# Mutating a nanobody against a Photobacterium orphan protein

The starting design is a nanobody (VHH) that sits against an orphan protein from Photobacterium, mainly through its CDR3 loop. All structures and binding effects here are computed predictions, not measurements.

Target sequence, possibly a single domain: MYIEHKHFKLPNNASEVDVFISPTGDIEVMIEGNQQVLKGDFHNLSFKKMNAGIDLIYKTRSKKSSWDIILTPQDAEMVTKMMNEADENYEIIMRDL

Starting design: EVQLVESGGGLVQPGGSLRLSCAASGFDFSDHSFSWVRQAPGKGLEWIGRIDDDGDTKYNPSLKSLVTISRDNSKNTLYLQMNSLRAEDTATYYCARDVGYPDDDDDGFANLLYWGQGTTVTVSS

Here is the predicted structure of the unmutated complex.
């Protein structure tokens, strides 16, 4: 199974991340220049509309494994497409929109 | 738009004090941790310290006696107080938001995103 990835330039120009989506339901976010990776099960993600964009939130019972990033609406849509393609229910999700 | 904007930089004499501000917009300021970082001309980044959402602080040990980080959640503003400034404190100062929970073992940079553009401090007679 192959892993989809995309590089995003975040809103404040100096911030760049690589997002990796696996068919097993995993998301990984790598901050450019750092060795540390934000990880999670993308079925536990939530999206929150904000004035500044879309907050992609991974919240768990453990504060240390929780994180969030704010993406542009275009980048959030791309991440959603990547997750939908990794998940067999893509067509069902699109019909519900 | 997610923004962090530093201000308060300028020219200051050796031994002087300066307070920098970082105004945040586009996200829930009170829910997040923030760091101050500086870069002297021609040098690498140096982490100054961090303040978490509860107001607890952690500092670079080499700078701990010279700096104080605070926050005012009602103004969505982060502050850096610097005292006893020296020529080697000349740098561009940045604020940045942590996107995850900081680990005590981190070098201070691990989860920093949404960097400000910086404010320049020059310490010179």
């Amino acid at each position: 199974m192959y892993i989809e990835h995309k590089h995003f330039k975040l809103p404040n120009n100096a911030s760049e991340v690589d997002v990796f989506i696996s068919p097993t339901g995993d998301i990984e976010v790598m901050i450019e220049g750092n060795q540390q990776v934000l990880k999670g099960d993308f079925h536990n993600l939530s999206f929150k509309k904000m004035n500044a964009g879309i907050d992609l939130i991974y919240k768990t019972r453990s504060k240390k494994s929780s994180w969030d990033i704010i993406l542009t609406p275009q980048d959030a849509e791309m991440v959603t497409k990547m997750m939908n393609e990794a998940d067999e229910n893509y067509e069902i999700i699109m019909r519900d929109l | 738009e997610v923004q962090l904007v530093e201000s308060g930089g300028g020219l200051v004499q050796p031994g002087g004090s300066l307070r920098l501000s970082c105004a945040a917009s586009g996200f829930d300021f009170s829910d997040h941790s923030f760091s101050w970082v500086r870069q002297a001309p021609g040098k690498g980044l140096e982490w100054i310290g961090r303040i978490d959402d509860d107001g607890d602080t952690k500092y670079n040990p080499s700078l701990k006696s010279l700096v104080t980080i605070s926050r005012d959640n009602s103004k969505n503003t982060l502050y850096l107080q610097m005292n006893s400034l020296r020529a080697e404190d000349t740098a561009t100062y940045y604020c940045a938001r942590d996107v995850g929970y900081p680990d005590d073992d981190d070098d201070g940079f691990a989860n920093l995103l949404y960097w400000g553009q910086g404010t320049t401090v020059t310490v010179s007679s």

Numbering is sequential along each chain, not an antibody scheme. Binder V99 pairs its backbone with target D68, while binder L113 and Y114 rest against a largely nonpolar surface. Salt bridges join binder D28, D53 and R97 to target K48, K63 and D68, respectively. Each design is built on and compared with the reference, the best design so far.

## The end of CDR3 and its surroundings

Design 1 changes S to W at position 33 and N to L at position 111. S33 has no stable contact, and N111 grazes target I31, N34, Q36 and L38. In terms of binding the target, the pair presumably makes the binder inferior to the reference. No reliable pose emerges to explain why.

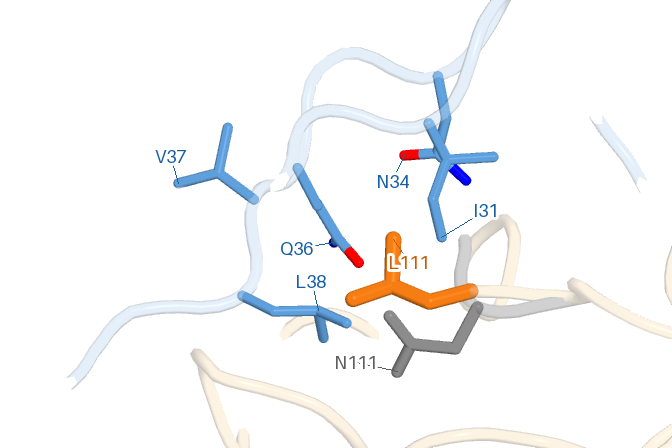
N to L at position 111, old side chain gray and new orange, with target I31, N34, Q36 and L38 in blue. In every panel, a dashed line is a polar contact in that particular model; the description keeps to bonds found in a majority of the models.

Design 2 changes D to T at position 28 and L to V at position 113. D28 pairs with target K48, and L113 lies against target L10, S15 and I31. Carrying both, the nanobody is probably a far weaker binder than the reference. Its placement is uncertain, and neither mutation can be blamed alone.

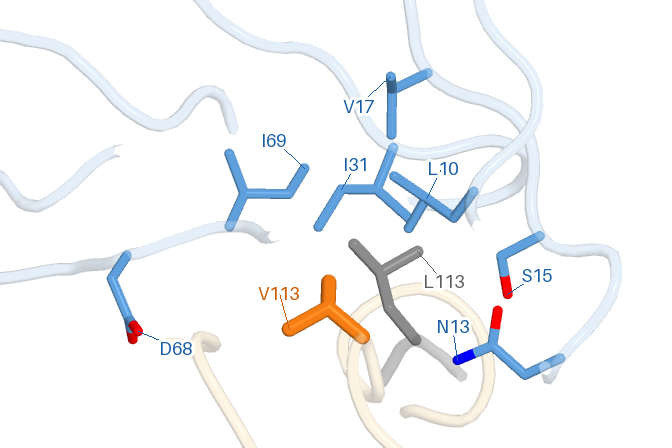
L to V at position 113, near target L10, S15 and I31.

Design 3 changes F to L at position 109, N to L at position 111 and L to V at position 113. F109 and N111 skim target N34, while L113 meets target L10, S15 and I31. If the binder takes these on, its engagement will likely be greatly enhanced, and this design becomes the reference.

L109 remains marginal, L111 settles against target Q36, and V113 keeps target I31 while forming a backbone hydrogen bond with target S15. Binder E1, V99 and W115 gain contacts with target N12, L38 and N13, respectively. Valine favors an extended backbone, which may help seat the loop, but the credit belongs to the combination.

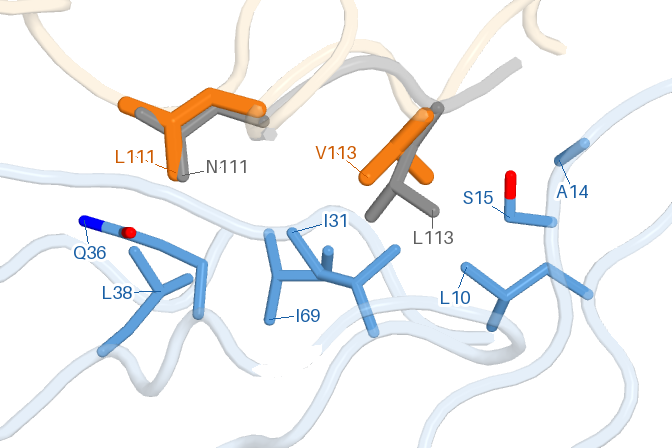
L to V at position 113 and N to L at position 111, near target S15, I31 and Q36.

Design 4 changes D to S at position 103 and V to L at position 113. D103 forms a salt bridge with target K64, and V113 holds target S15 and I31. For binding, these mutations presumably make the design far inferior to the reference. It has no dependable pose; perhaps this version of the loop cannot tolerate disturbance at both points.

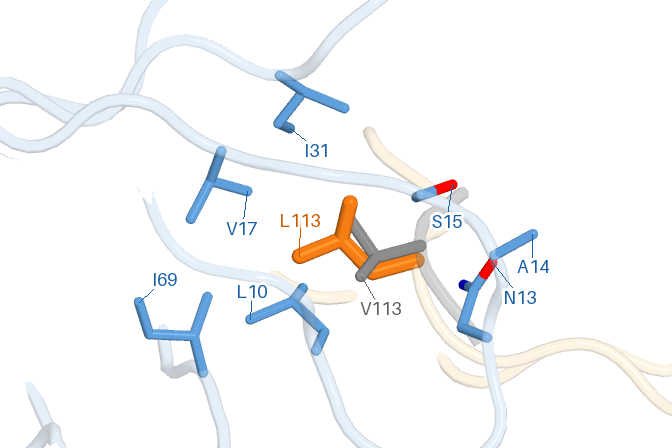
V to L at position 113, near target L10, S15 and I31.

## Around target K63, K64 and D68

Design 5 changes R to F at position 97, Y to N at position 101 and Y to F at position 114. R97 pairs with target D68, Y101 leans on target K63 and S66, and Y114 covers target L10 and A14 while hydrogen bonding to the target I70 backbone. With these mutations, binding is probably much weaker. The pose is unresolved, but losing a charge, a ring and a hydroxyl plausibly removes several anchors together.

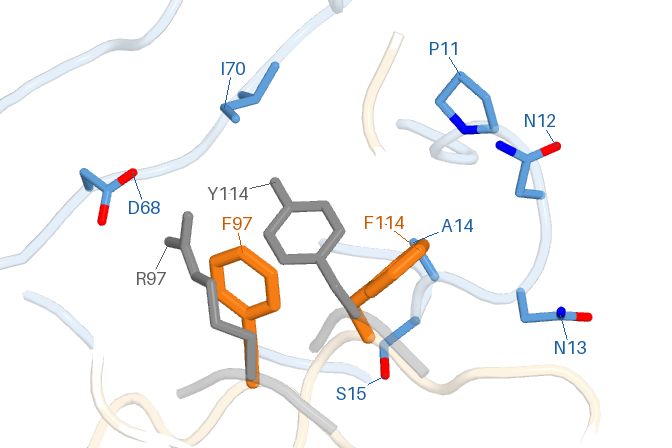
Y to F at position 114 and R to F at position 97, overlaid on the reference pose near target A14, D68 and I70.

Design 6 changes D to E at positions 31 and 52, neither in steady contact with the target. Engagement will likely be preserved, and the reference stays. Both glutamates keep the charge and remain free of stable contacts. Binder Y101 and P102 gain contacts with target K64, perhaps offsetting lost salt bridges from binder D28 and D54 to target K48 and K63.

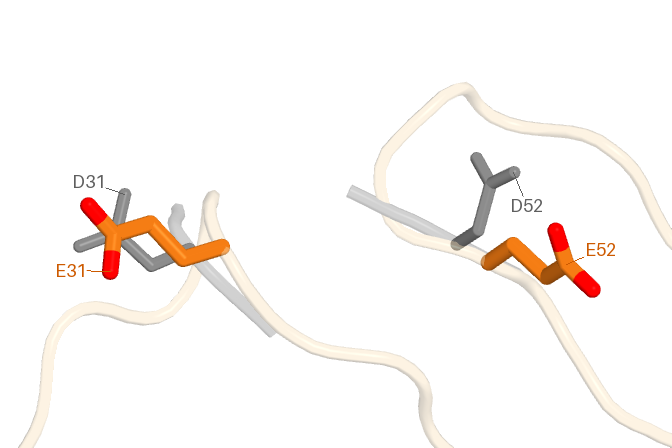
D to E at positions 31 and 52, with no target residue close enough to draw.

Design 7 changes V to Y at position 99, Y to N at position 101 and D to Y at position 103. V99 touches target L38, D68 and I69, while Y101 and D103 cover target K63, K64 and S66. The set presumably makes binding far inferior. No trustworthy pose results, though tyrosine may be too bulky for valine's place.

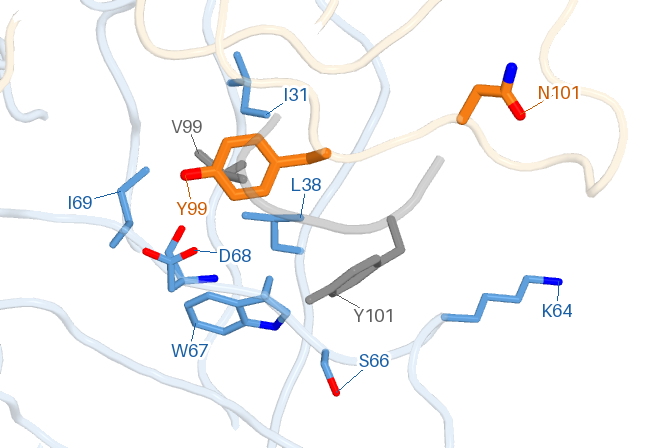
V to Y at position 99 and Y to N at position 101, overlaid on the reference pose near target L38, S66 and D68.

Design 8 changes S to W at position 33 and D to E at position 52, both lacking stable contacts. Carrying these, the nanobody is probably a much weaker binder. W33 reaches target K63, but binder D54 loses its salt bridge there, and binder E1 and V99 release target N12 and I69. Since E52 is tolerated in design 6, the tryptophan may fit poorly in this particular setting.

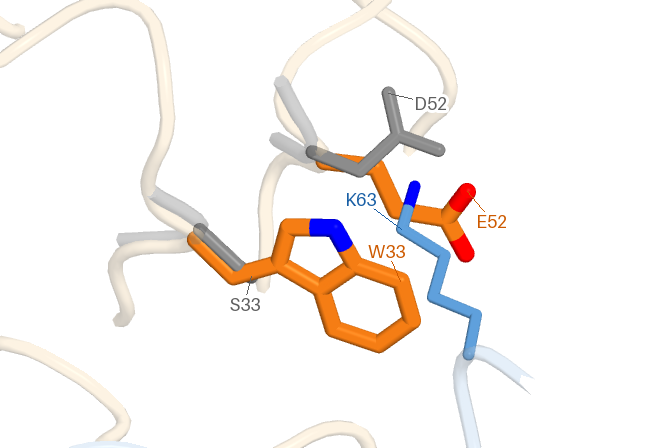
S to W at position 33 and D to E at position 52, near target K63.

Design 9 changes S to W at position 33 and D to L at position 98. Neither original residue touches the target consistently. If the binder adopts both, engagement will likely be enhanced, making this the new reference.

W33 only brushes target K63, and L98 has no lasting contact. However, binder H32 now engages target D68, and binder R97 adds a hydrogen bond to that residue's backbone. Binder D28 and D54 lose their salt bridges, and binder V99 leaves target I69. The benefit seems indirect, perhaps through reshaping of CDR1 and CDR3.

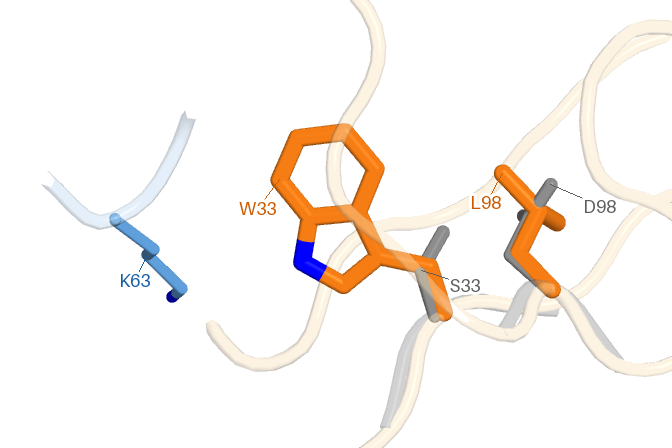
S to W at position 33 and D to L at position 98, near target K63.

## The target strands at I31, L38 and D68

Design 10 changes G to Y at position 26 and V to I at position 99. G26 skims target M50, A52 and I70, while V99 contacts target L38 and the D68 backbone. The pair presumably leaves binding far inferior to the reference. Y26 meets target A52 and I99 adds target I31, but binder H32 stops packing against target D68. The added contacts do not explain the drop; lost glycine flexibility or crowding might.

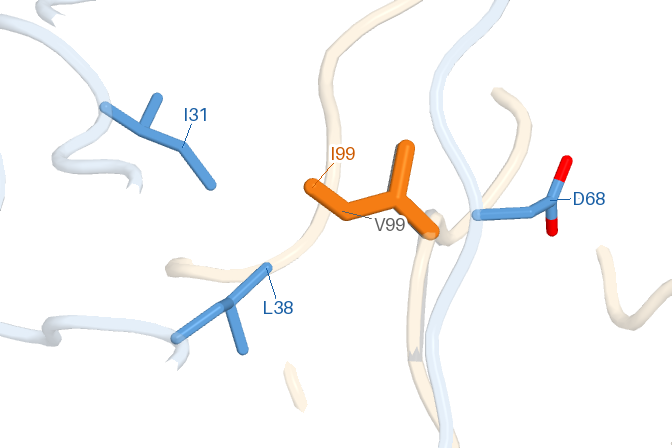
V to I at position 99, near target I31, L38 and D68.

Design 11 changes H to R at position 32, V to K at position 99 and D to F at position 103. H32 and V99 hold target D68, V99 also meets target L38, and D103 pairs with target K64. So mutated, the nanobody probably binds far more weakly. It cannot be placed reliably; burying lysine's charge beside target L38 may be costly.

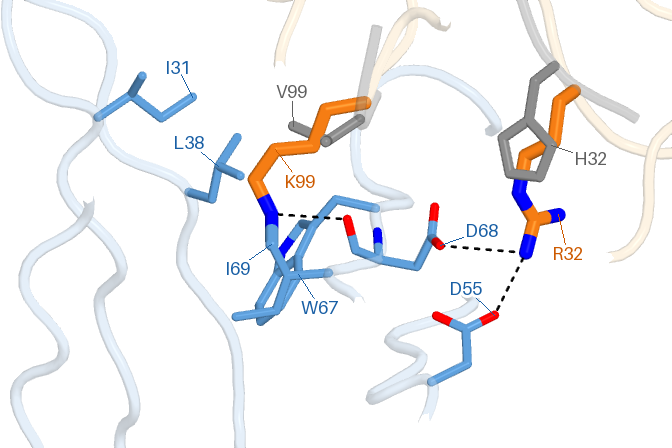
V to K at position 99 and H to R at position 32, near target I31, L38 and D68.

Design 12 changes F to Y at position 27, V to N at position 99 and Y to G at position 114. F27 grazes target M50 and I70, V99 meets target L38 and D68, and Y114 spans target L10, A14 and I70. Engagement will likely be severely impaired. No clear pose emerges, possibly because positions 99 and 114 both surrender nonpolar surface.

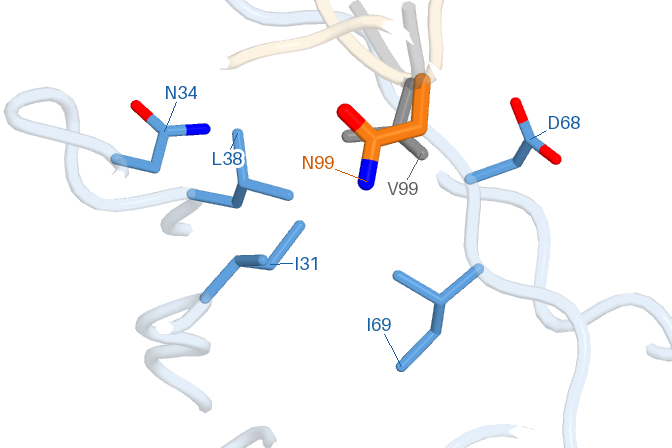
V to N at position 99, near target I31, L38 and D68.

## Along CDR3, from target K64 to S15

Design 13 changes Y to F at position 101, D to G at position 103 and Y to L at position 114. Y101 and D103 cover target K63, K64 and S66, and Y114 meets target L10, A14 and I70. Together these presumably make binding far inferior. F101 retains its packing, but G103 loses the salt bridge and L114 only skims target N12 to A14. Position 114 is a plausible cause, as leucine lacks tyrosine's reach and hydroxyl.

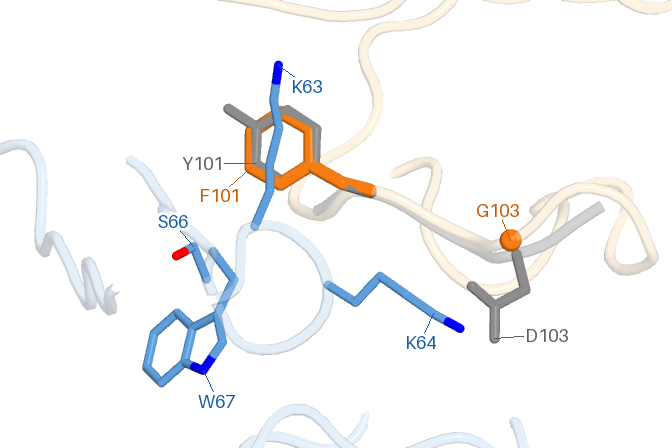
Y to F at position 101 and D to G at position 103, near target K63, K64 and S66.

Design 14 changes L to T at position 111 and L to F at position 112. In this reference, L111 lightly touches target Q36 and its neighbors, and L112 makes a backbone hydrogen bond to target S15. Carrying both mutations, the binder is probably much weaker. T111 rests on target Q36, but F112 loses the hydrogen bond, suggesting that its ring displaces the backbone.

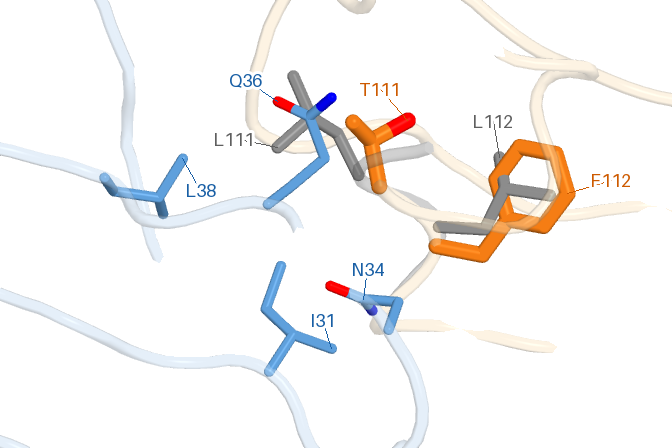
L to T at position 111 and L to F at position 112, near target I31, Q36 and L38.

Design 15 changes D to S at position 103 and V to L at position 113. D103 pairs with target K64, and V113 holds target S15 and I31. If the binder takes these on, engagement will likely be preserved, so the reference stays.

S103 releases target K64, while L113 keeps the backbone pairing and adds target L10, V17 and I69, perhaps in compensation. The same mutations fare far worse in design 4, so W33 and L98 apparently alter what the loop tolerates.

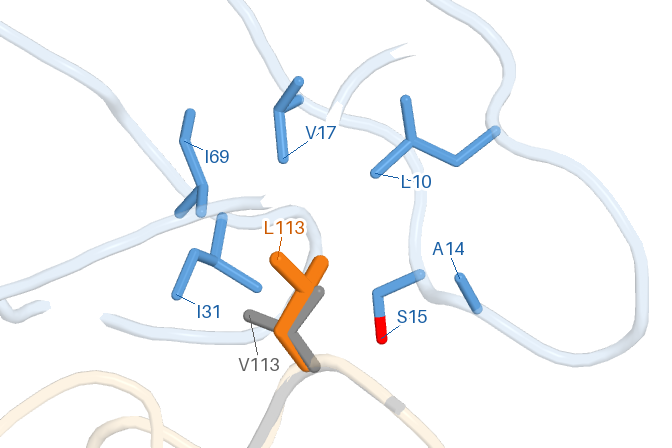
V to L at position 113, near target L10, S15, V17, I31 and I69.

Design 16 changes A to R at position 110 and Y to L at position 114. A110 rests on target Q36, and Y114 meets target L10, A14 and I70. The pair presumably makes binding far inferior. R110 adds a hydrogen bond to target Q36, but L114 again loses tyrosine's packing and its bond to target I70, the likelier cause.

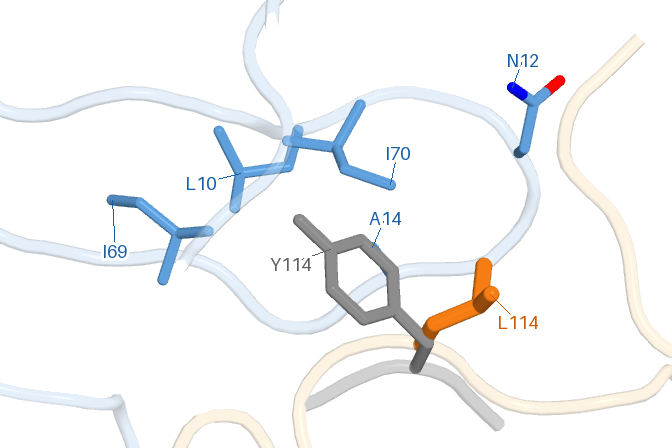
Y to L at position 114, near target L10, A14 and I70.

## The whole interface

Design 9 is the best overall, predicted to bind far better than the start. It carries W33, L98, L109, L111 and V113.

Final design: EVQLVESGGGLVQPGGSLRLSCAASGFDFSDHWFSWVRQAPGKGLEWIGRIDDDGDTKYNPSLKSLVTISRDNSKNTLYLQMNSLRAEDTATYYCARLVGYPDDDDDGLALLVYWGQGTTVTVSS

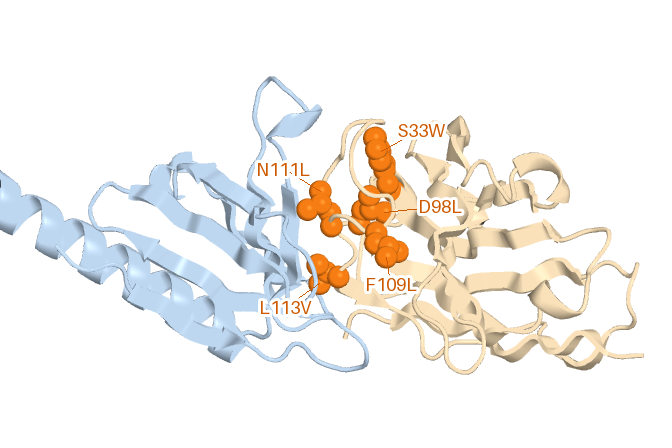
The final complex, target pale blue and binder pale orange, with side chains that differ from the start as orange spheres.

The predictions favor a CDR3 whose backbone pairs with target D68 through position 99 and bonds to target S15 through positions 112 and 113. They favor compact valine at 99, leucine at 112, valine or in some settings leucine at 113, and tyrosine at 114 for both packing and hydrogen bonding. Binder R97 and H32 supply polar partners for target D68, while an aromatic ring at 101 and acids at 53 and 103 suit target K63 and K64, although D103 is sometimes replaceable.

Larger or polar residues at 99, tyrosine replacements at 114 and phenylalanine at 112 appear only in designs predicted to bind far worse, and seem best avoided. Because no mutation is tested alone, these preferences are inferences, and the safest course is to keep the favorable sets together: L109, L111 and V113, and W33 with L98.